# Minibinder design against a Desulfurococcales MIP18 family-like protein

The target is a MIP18 family-like domain-containing protein from Desulfurococcales.

Target sequence: MTNQDAASKVVERVEKALRRVIVPGFDIDVVSAGIVRLVRVSRDRRRVAIVLDYTGSDPSCFACRFLNWLLWGKLLQRIEEEMRREGFEAVEFFDYRTGLRLGQGEG

Starting minibinder: GTYTVKALVTIRPDGKGRFIANIIYDDPNRNEEDIVIAKSAEEALEIVKEILGDPTLLKEERDGNDLIYIFEFEVEEEEQ

This is the structural model for those sequences.
């Protein structure tokens, strides 16, 4: 087994799980839509940080610009569910442009 | 002091208009794997280089539709 083989397994699991999440109203998964931009997985495979184009800064993610706060909330919940299904215990969300943590500011 | 870390980076098209880069670190003290999703291989590589912090390219090759890079960068030791 090589490092390449090991990375392939966790990367494939995360990508496959994210592709199960369909953007409400657009019939396209969050990876193909350009919503998910970066994922960081911890050493113990228990934590994952998911960076999203929440502010809609990338023109190639037209769906990002039409999601309101309610739909974004549902989308984040769906992503968290799929990540927990894959065995992650902690899922954090961040905005790609600003780096700000999402879900804590709803107040 | 500092020590040198190698990173294995693979960039591939996903067949749906995106390019997926994954970064694997050869560093027992670094315990993260990164996935970058970009609209082009060039953008993916640009983001990878930003993550690594001005790395040195050691090797570049192509395996079919995959681009494979080995980068080297320096990391500060935090133990005193």
């Amino acid at each position: 087994m090589t490092n390449q083989d090991a990375a392939s397994k966790v990367v494939e699991r995360v990508e496959k799980a994210l592709r199960r999440v369909i953007v409400p109203g657009f019939d396209i998964d969050v990876v193909s839509a350009g919503i998910v931009r970066l994922v960081r997985v911890s050493r113990d495979r228990r934590r994952v940080a998911i960076v999203l184009d929440y502010t809609g800064s990338d023109p190639s993610c037209f769906a990002c610009r039409f999601l309101n706060w309610l739909l974004w909330g549902k989308l984040l919940q769906r992503i968290e569910e799929e990540m927990r299904r894959e065995g992650f215990e902690a899922v954090e969300f961040f905005d790609y442009r600003t780096g700000l943590r999402l879900g804590q500011g709803e107040g | 002091g500092t020590y040198t870390v190698k990173a294995l980076v693979t960039i591939r098209p996903d067949g749906k208009g995106r390019f997926i880069a994954n970064i694997i670190y050869d560093d027992p003290n670094r315990n993260e794997e990164d996935i970058v999703i970009a609209k082009s291989a060039e953008e993916a590589l640009e983001i990878v280089k930003e993550i690594l912090g001005d790395p040195t390219l050691l090797k570049e090759e192509r395996d079919g539709n995959d681009l494979i890079y080995i980068f080297e960068f320096e990391v500060e030791e935090e133990e005193q």

Nothing here is measured in the lab: the structures and the effect of every swap are computational predictions.

## 1. Ile20→Leu

The first round tries Ile20→Leu, and the design ranks about level with the starting sequence. On the binder's second strand, Ile20 only grazes the target's Glu15 and Arg19, while leucine rests more fully against Glu15. The two side chains are alike in size and greasiness, which probably explains the tie. The starting design remains the parent, the design on which the next swap is made.

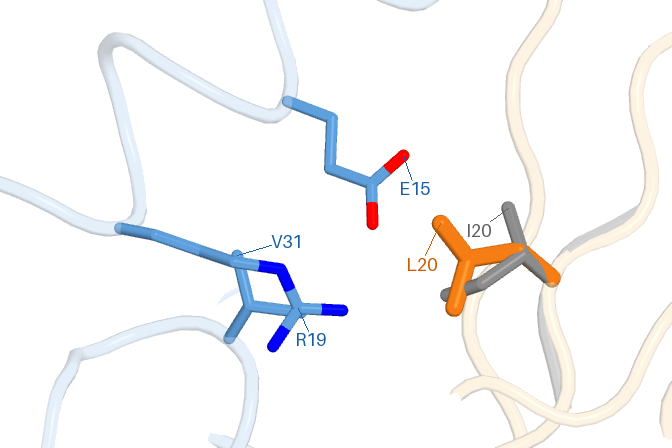
Ile20→Leu beside target Glu15, Arg19 and Val31, with the old side chain in gray, the new one in orange and target residues in blue. In every panel, a dashed line is a polar contact in that particular model; some don't hold up in repeat predictions, and the text doesn't count them.

## 2. Ile24→Met

Ile24→Met makes no real difference in silico. Further along the second strand, isoleucine lies against Asn3 and Ala7 of a target helix, and methionine keeps Ala7 but trades Asn3 for Gln4. A main-chain hydrogen bond between binder Asn31 and target Arg43 also disappears. Either hydrophobic side chain seems able to cover this patch, and the parent keeps Ile24.

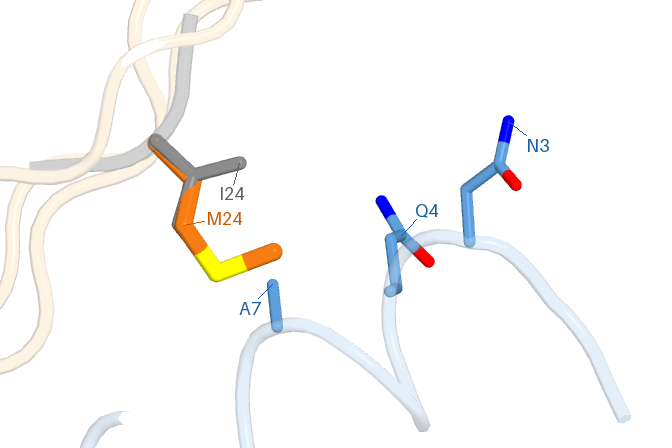
Ile24→Met with target Asn3, Gln4 and Ala7.

## 3. Ala38→Ile

With Ala38→Ile, the design ranks far lower. Ala38, on the binder's third strand, makes only glancing contact with target Arg37, and the variant has no reliably placed complex to inspect. So slight a contact does not explain the drop, though a bulky, branched side chain may simply not fit where a methyl group does. The swap is discarded.

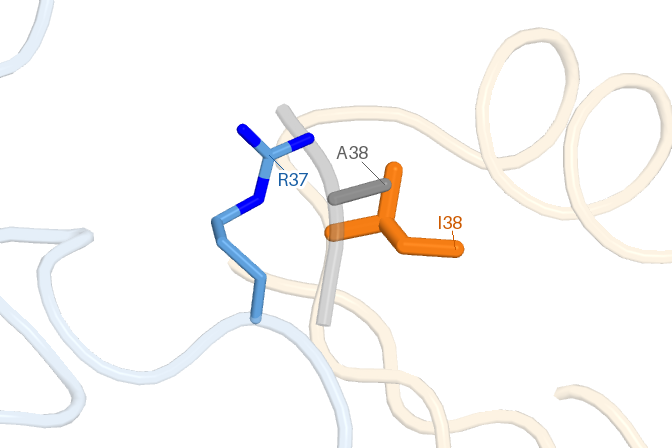
Ala38→Ile near target Arg37.

## 4. Arg12→Leu

Arg12→Leu gives a much poorer predicted binder. From the binder's first strand, Arg12 forms a salt bridge with Glu15 on a target helix. Leucine has neither the charge nor the reach for that pairing, and the variant cannot be positioned on the target with confidence. The salt bridge is plausibly important, and arginine stays.

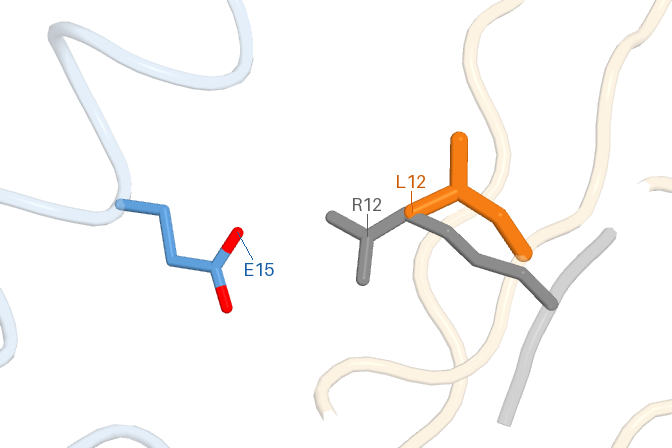
Arg12→Leu with target Glu15.

## 5. Arg18→Asn

The modelled interaction gets much weaker with Arg18→Asn. Arg18 reaches out from a binder loop to hydrogen-bond with the backbone of target Ser32, whereas the asparagine variant yields no dependable binding mode. Asparagine can donate hydrogen bonds too, but it is short and neutral, so lost length or lost positive charge may be the cause. The parent is unchanged.

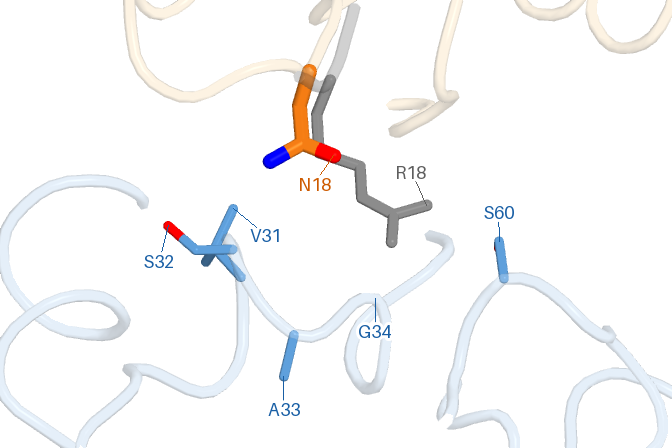
Arg18→Asn beside target Val31, Ser32, Ala33, Gly34 and Ser60.

## 6. Val36→Glu

Val36→Glu underperforms badly in silico. Binder Val36 sits in the third strand and only brushes the target's Arg37 and Leu38, and with glutamate the placement of the binder becomes uncertain. Those light contacts say little about why. Replacing a strand-favoring hydrophobic residue with a charged one may unsettle the strand that pairs with the target. Valine is retained.

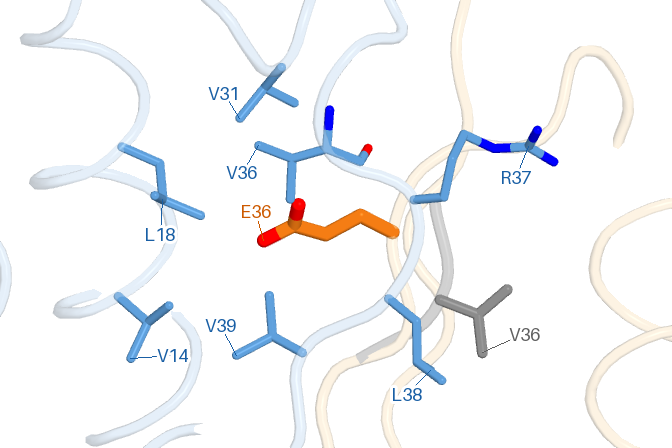
Val36→Glu, with the variant laid onto the parent's pose, near target Val36, Arg37, Leu38 and Val39.

## 7. Asn31→Thr

After Asn31→Thr, the ranking is essentially unchanged. This binder loop residue bonds to target Arg43 backbone to backbone, and threonine does the same, while binder Ile24 picks up a contact with target Gln4. A bond made by main-chain atoms likely asks little of the side chain. The swap is not carried forward.

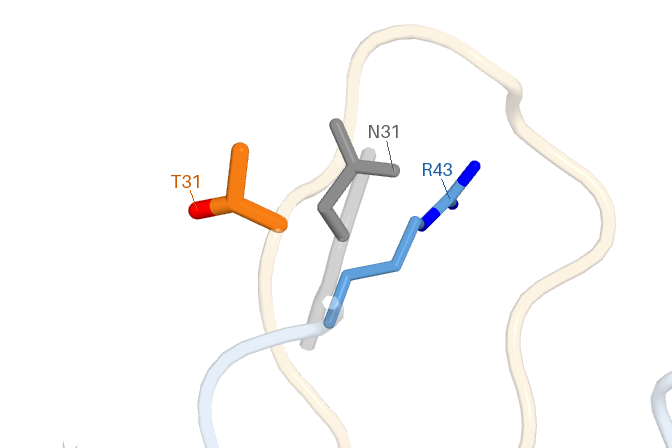
Asn31→Thr with target Arg43.

## 8. Lys16→Gln

Lys16→Gln is neither a better nor a poorer predicted binder. Lys16, in a binder loop, holds its positive charge close to the target's Arg19. Glutamine removes that pairing of like charges and hydrogen-bonds to target Ser32. Both changes look helpful on paper, but solvent may screen such interactions at a flexible loop. The parent keeps lysine.

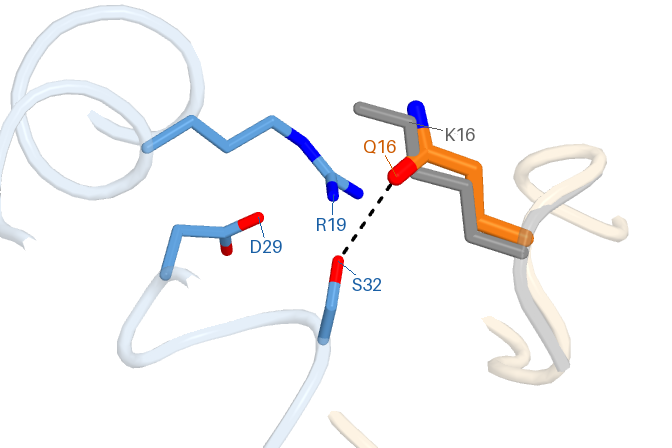
Lys16→Gln with target Arg19, Asp29 and Ser32.

## 9. Glu32→Val

Glu32→Val outperforms the parent by a wide margin in silico. At the start of the binder's third strand, Glu32 leans on target Arg40 and forms a salt bridge with it. Valine gives up the bridge but still lies against the arginine, and binder Ile20 settles against target Glu15.

Valine's branched side chain favors strand geometry, so it may steady the segment that pairs with the target's strand, while also thinning out a run of acidic binder residues. This design becomes the parent.

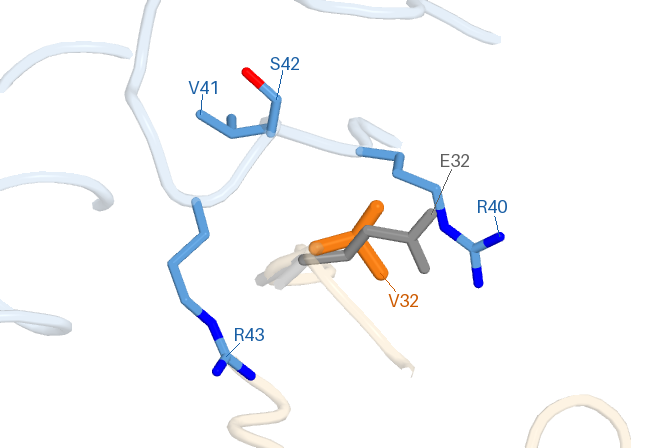
Glu32→Val alongside target Arg40, Val41, Ser42 and Arg43.

## 10. Ile35→Ser

Ile35→Ser ranks lower than the new parent. In the middle of the third strand, Ile35 nestles among the target's Val11, Val14 and Val39 and shares a main-chain hydrogen bond with Val39. Serine preserves the bond but loses the side-chain packing, and binder Ile20 slips away from target Glu15. A small polar residue probably leaves this hydrophobic patch poorly filled, and isoleucine stays.

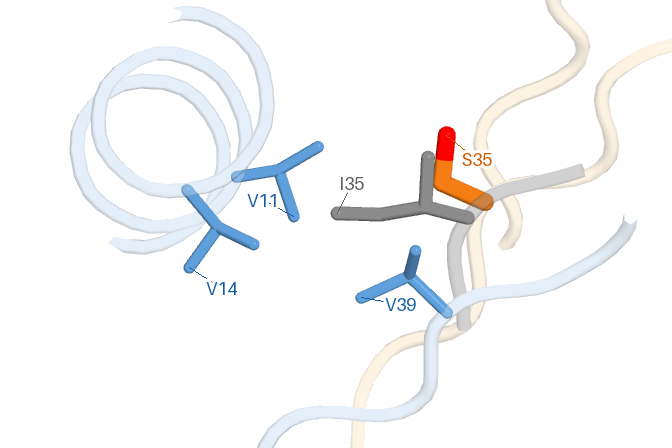
Ile35→Ser with target Val11, Val14 and Val39.

## 11. Arg30→Ile

Arg30→Ile makes the modelled interaction stronger. Arg30, in the binder loop leading into the third strand, carries its charge near target Arg40, and its backbone hydrogen-bonds to target Arg43. Isoleucine keeps that bond and removes the like charge, although binder Asp14 stops resting against target Arg19. With no new packing from isoleucine, relief of repulsion is the likeliest reason. The new parent carries Arg30→Ile/Glu32→Val.

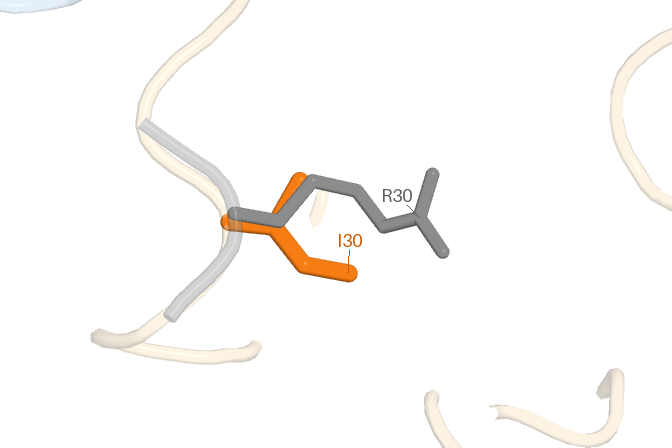
Arg30→Ile, with no target residue close enough to be drawn.

## 12. Val32→Glu

Val32→Glu restores the original residue and produces a far poorer predicted binder. Glutamate touches target Arg40, as valine does, and re-forms the salt bridge. Elsewhere, binder Asp14 regains its packing with target Arg19, and binder Ile51 loses touch with target Leu38. Valine thus ranks well above glutamate with either arginine or isoleucine at binder position 30, suggesting that a strand-friendly residue is worth more here than the ion pair. Val32 is kept.

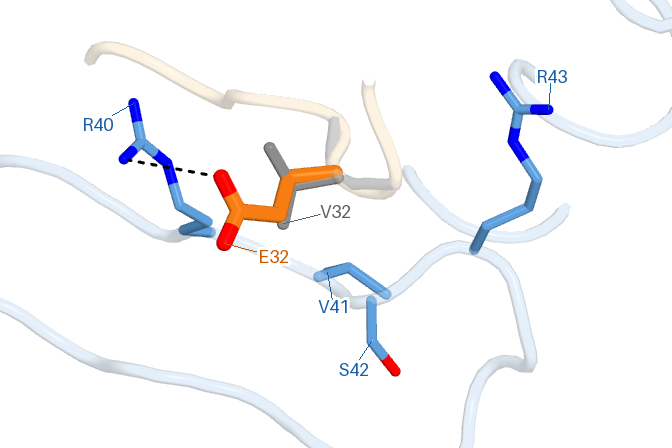
Val32→Glu alongside target Arg40, Val41, Ser42 and Arg43.

## 13. Arg18→Glu

The design ranks far lower with Arg18→Glu. In the parent, Arg18 lies against target Ser32 and bonds to its backbone, but glutamate only skims Arg19, Val31 and Ser32. Binder Ile37 also loses its packing with target Val36 and Arg37, along with a hydrogen bond to the latter. New contacts from binder Tyr25 to target Arg43 and binder Asp34 to target Leu38 do not compensate.

As with asparagine, a shorter side chain without positive charge seems unable to hold this end of the interface. The swap is dropped.

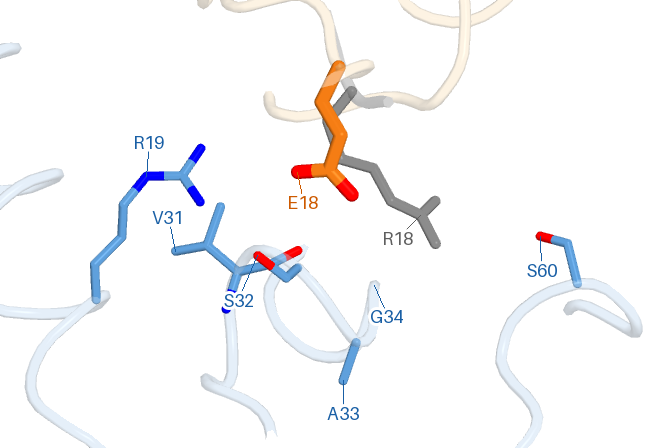
Arg18→Glu beside target Arg19, Val31, Ser32 and Ser60.

## 14. Glu33→Gln

Glu33→Gln is a better predicted binder than the parent. On the third strand, Glu33 touches target Ala7, pairs its backbone with Val41 and forms a salt bridge with Arg45. Glutamine loses the salt bridge and keeps the rest, adding a contact with Val10 and a hydrogen bond to the backbone of Ala7.

Its amide can donate a hydrogen bond, which a carboxylate cannot, and a neutral group is probably easier to tuck against these nonpolar helix residues. The swap joins the parent.

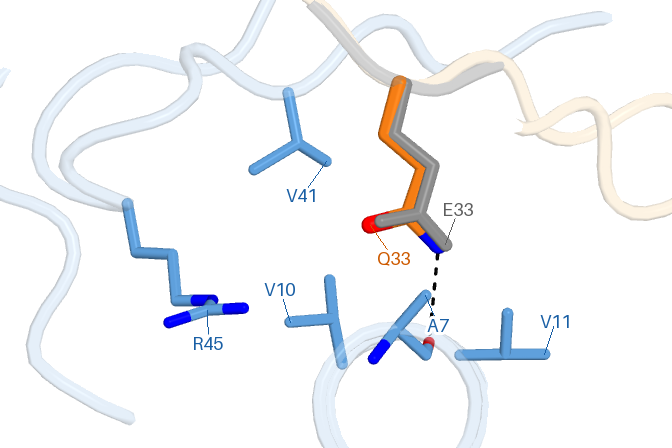
Glu33→Gln with target Ala7, Val10, Val11, Val41 and Arg45.

## 15. Arg18→Lys

Arg18→Lys leaves the modelled interaction about as strong as before. Lysine lacks arginine's hydrogen bond to the Ser32 backbone but lies along target Val31 and Ser32. Binder Lys16 comes against target Arg19, and binder Ile37 loses a hydrogen bond to target Arg37. Set beside the asparagine and glutamate results, this suggests that a long, positive side chain matters more than the particular bond to Ser32. The parent retains arginine.

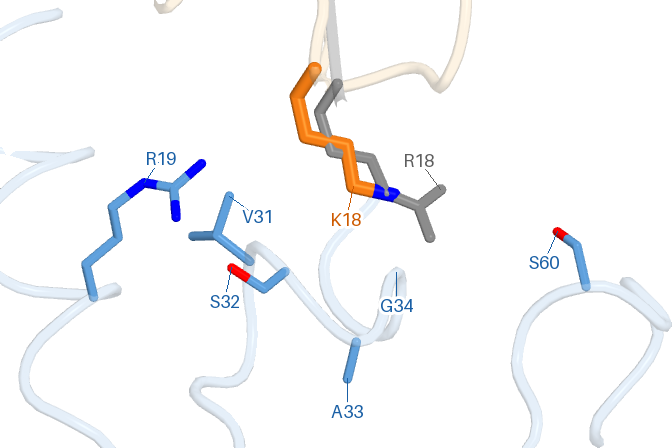
Arg18→Lys beside target Arg19, Val31, Ser32 and Ser60.

## 16. Ile35→Gly

Ile35→Gly underperforms heavily in silico. The main-chain bond to target Val39 survives, but nothing is left to meet Val11 and Val14. Other contacts shift too: binder Arg12 switches its salt bridge from target Glu15 to Glu12, binder Gln33 leaves target Val10, and binder Ile37 leaves target Val31. Like serine, glycine vacates the hydrophobic patch, and its flexibility may also loosen the strand. Ile35 stays.

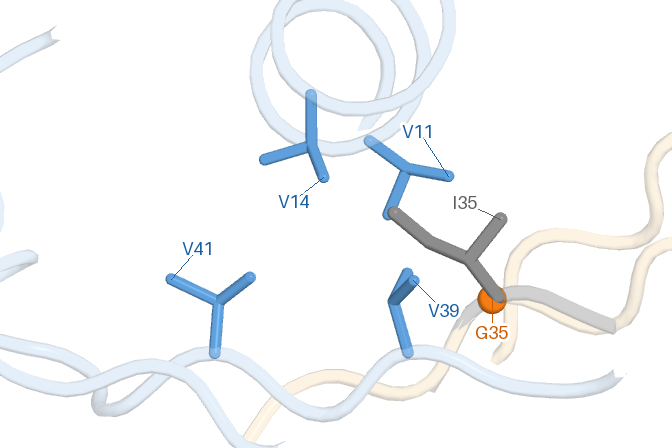
Ile35→Gly with target Val11, Val14, Val39 and Val41.

## 17. Asn22→Pro

With Asn22→Pro, the modelled interaction gets weaker. Both residues touch target Val11 from the binder's second strand, but in the variant Ile20 loses target Glu15 and Gln33 loses target Val10. Binder Arg18 gains a hydrogen bond to the backbone of target Ser60, and binder Lys39 a salt bridge with target Asp58. Proline has no backbone NH and fits poorly within strands, so it may distort the binder's sheet. It is not adopted.

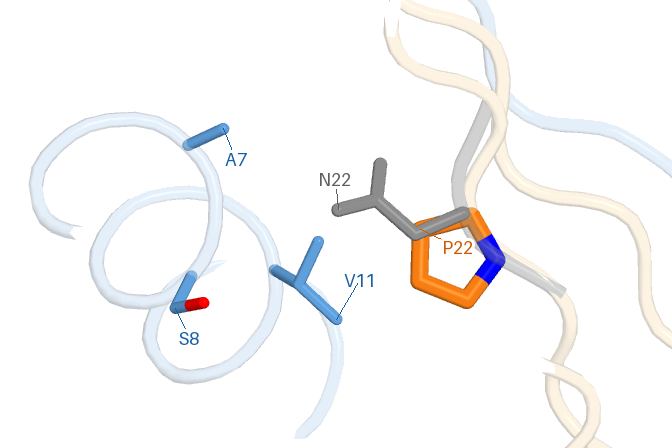
Asn22→Pro with target Ala7, Ser8 and Val11.

## 18. Ile37→Glu

Ile37→Glu ranks far below the parent. This third-strand isoleucine fits against the target's Val31, Val36 and Arg37, and its backbone hydrogen-bonds to Arg37. The glutamate variant gives no trustworthy complex. Despite the nearby arginine, the likely problem is the cost of burying a charge against valines. The parent keeps isoleucine.

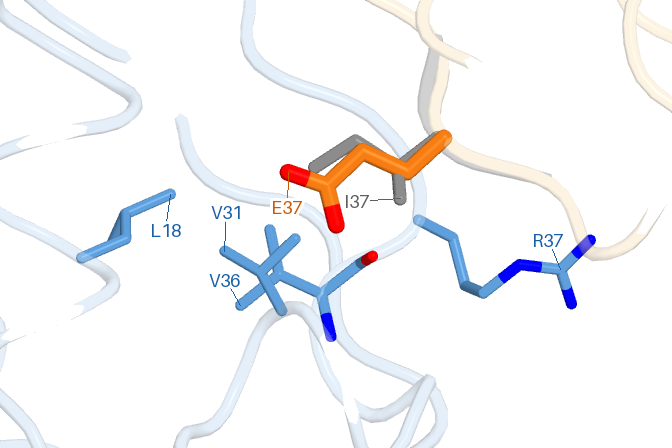
Ile37→Glu, with the variant laid onto the parent's pose, near target Leu18, Val31, Val36 and Arg37.

## The final design

The best design is the one from round 14, carrying Arg30→Ile/Glu32→Val/Glu33→Gln. It is a far better predicted binder than the starting design, and its interface is modelled with confidence.

Final sequence: GTYTVKALVTIRPDGKGRFIANIIYDDPNINVQDIVIAKSAEEALEIVKEILGDPTLLKEERDGNDLIYIFEFEVEEEEQ

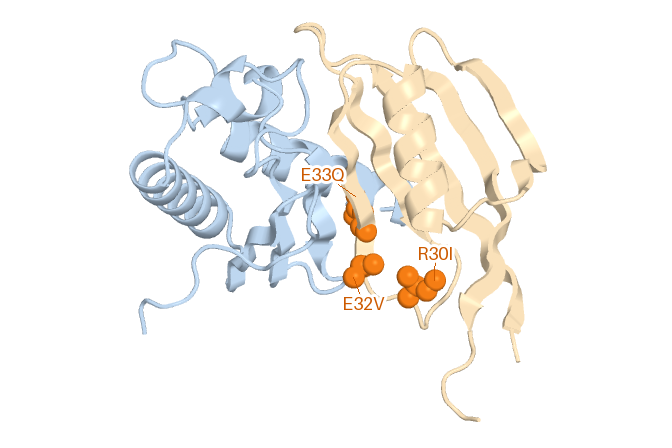
The whole final complex, with the target in pale blue, the binder in pale orange and the side chains that differ from the start as orange spheres.

## What this target wants from a binder

The predictions favor a binder strand that pairs backbone to backbone with the target's Arg37, Val39 and Val41. Binder positions 35 and 37 do well with isoleucine, the first meeting target Val11 and Val14 and the second target Val31 and Val36. At the start of that strand, the models prefer uncharged residues even at the price of salt bridges: valine at 32 against target Arg40, and glutamine at 33 against target Ala7 and Val10. In the preceding loop, isoleucine at 30 is favored over an arginine close to target Arg40.

Positive charge appears useful at binder position 12, where arginine pairs with target Glu15, and at 18, where arginine or lysine reaches target Ser32. Binder positions 16, 20, 24 and 31 each tolerate the one mild swap tried.

The predictions argue against small residues at binder position 35, glutamate at 32, 36 or 37, leucine at 12, asparagine or glutamate at 18, proline at 22 and a bulky isoleucine at 38. Positions 36 and 38 hardly touch the target, so light contact alone does not mark a residue as safe to change.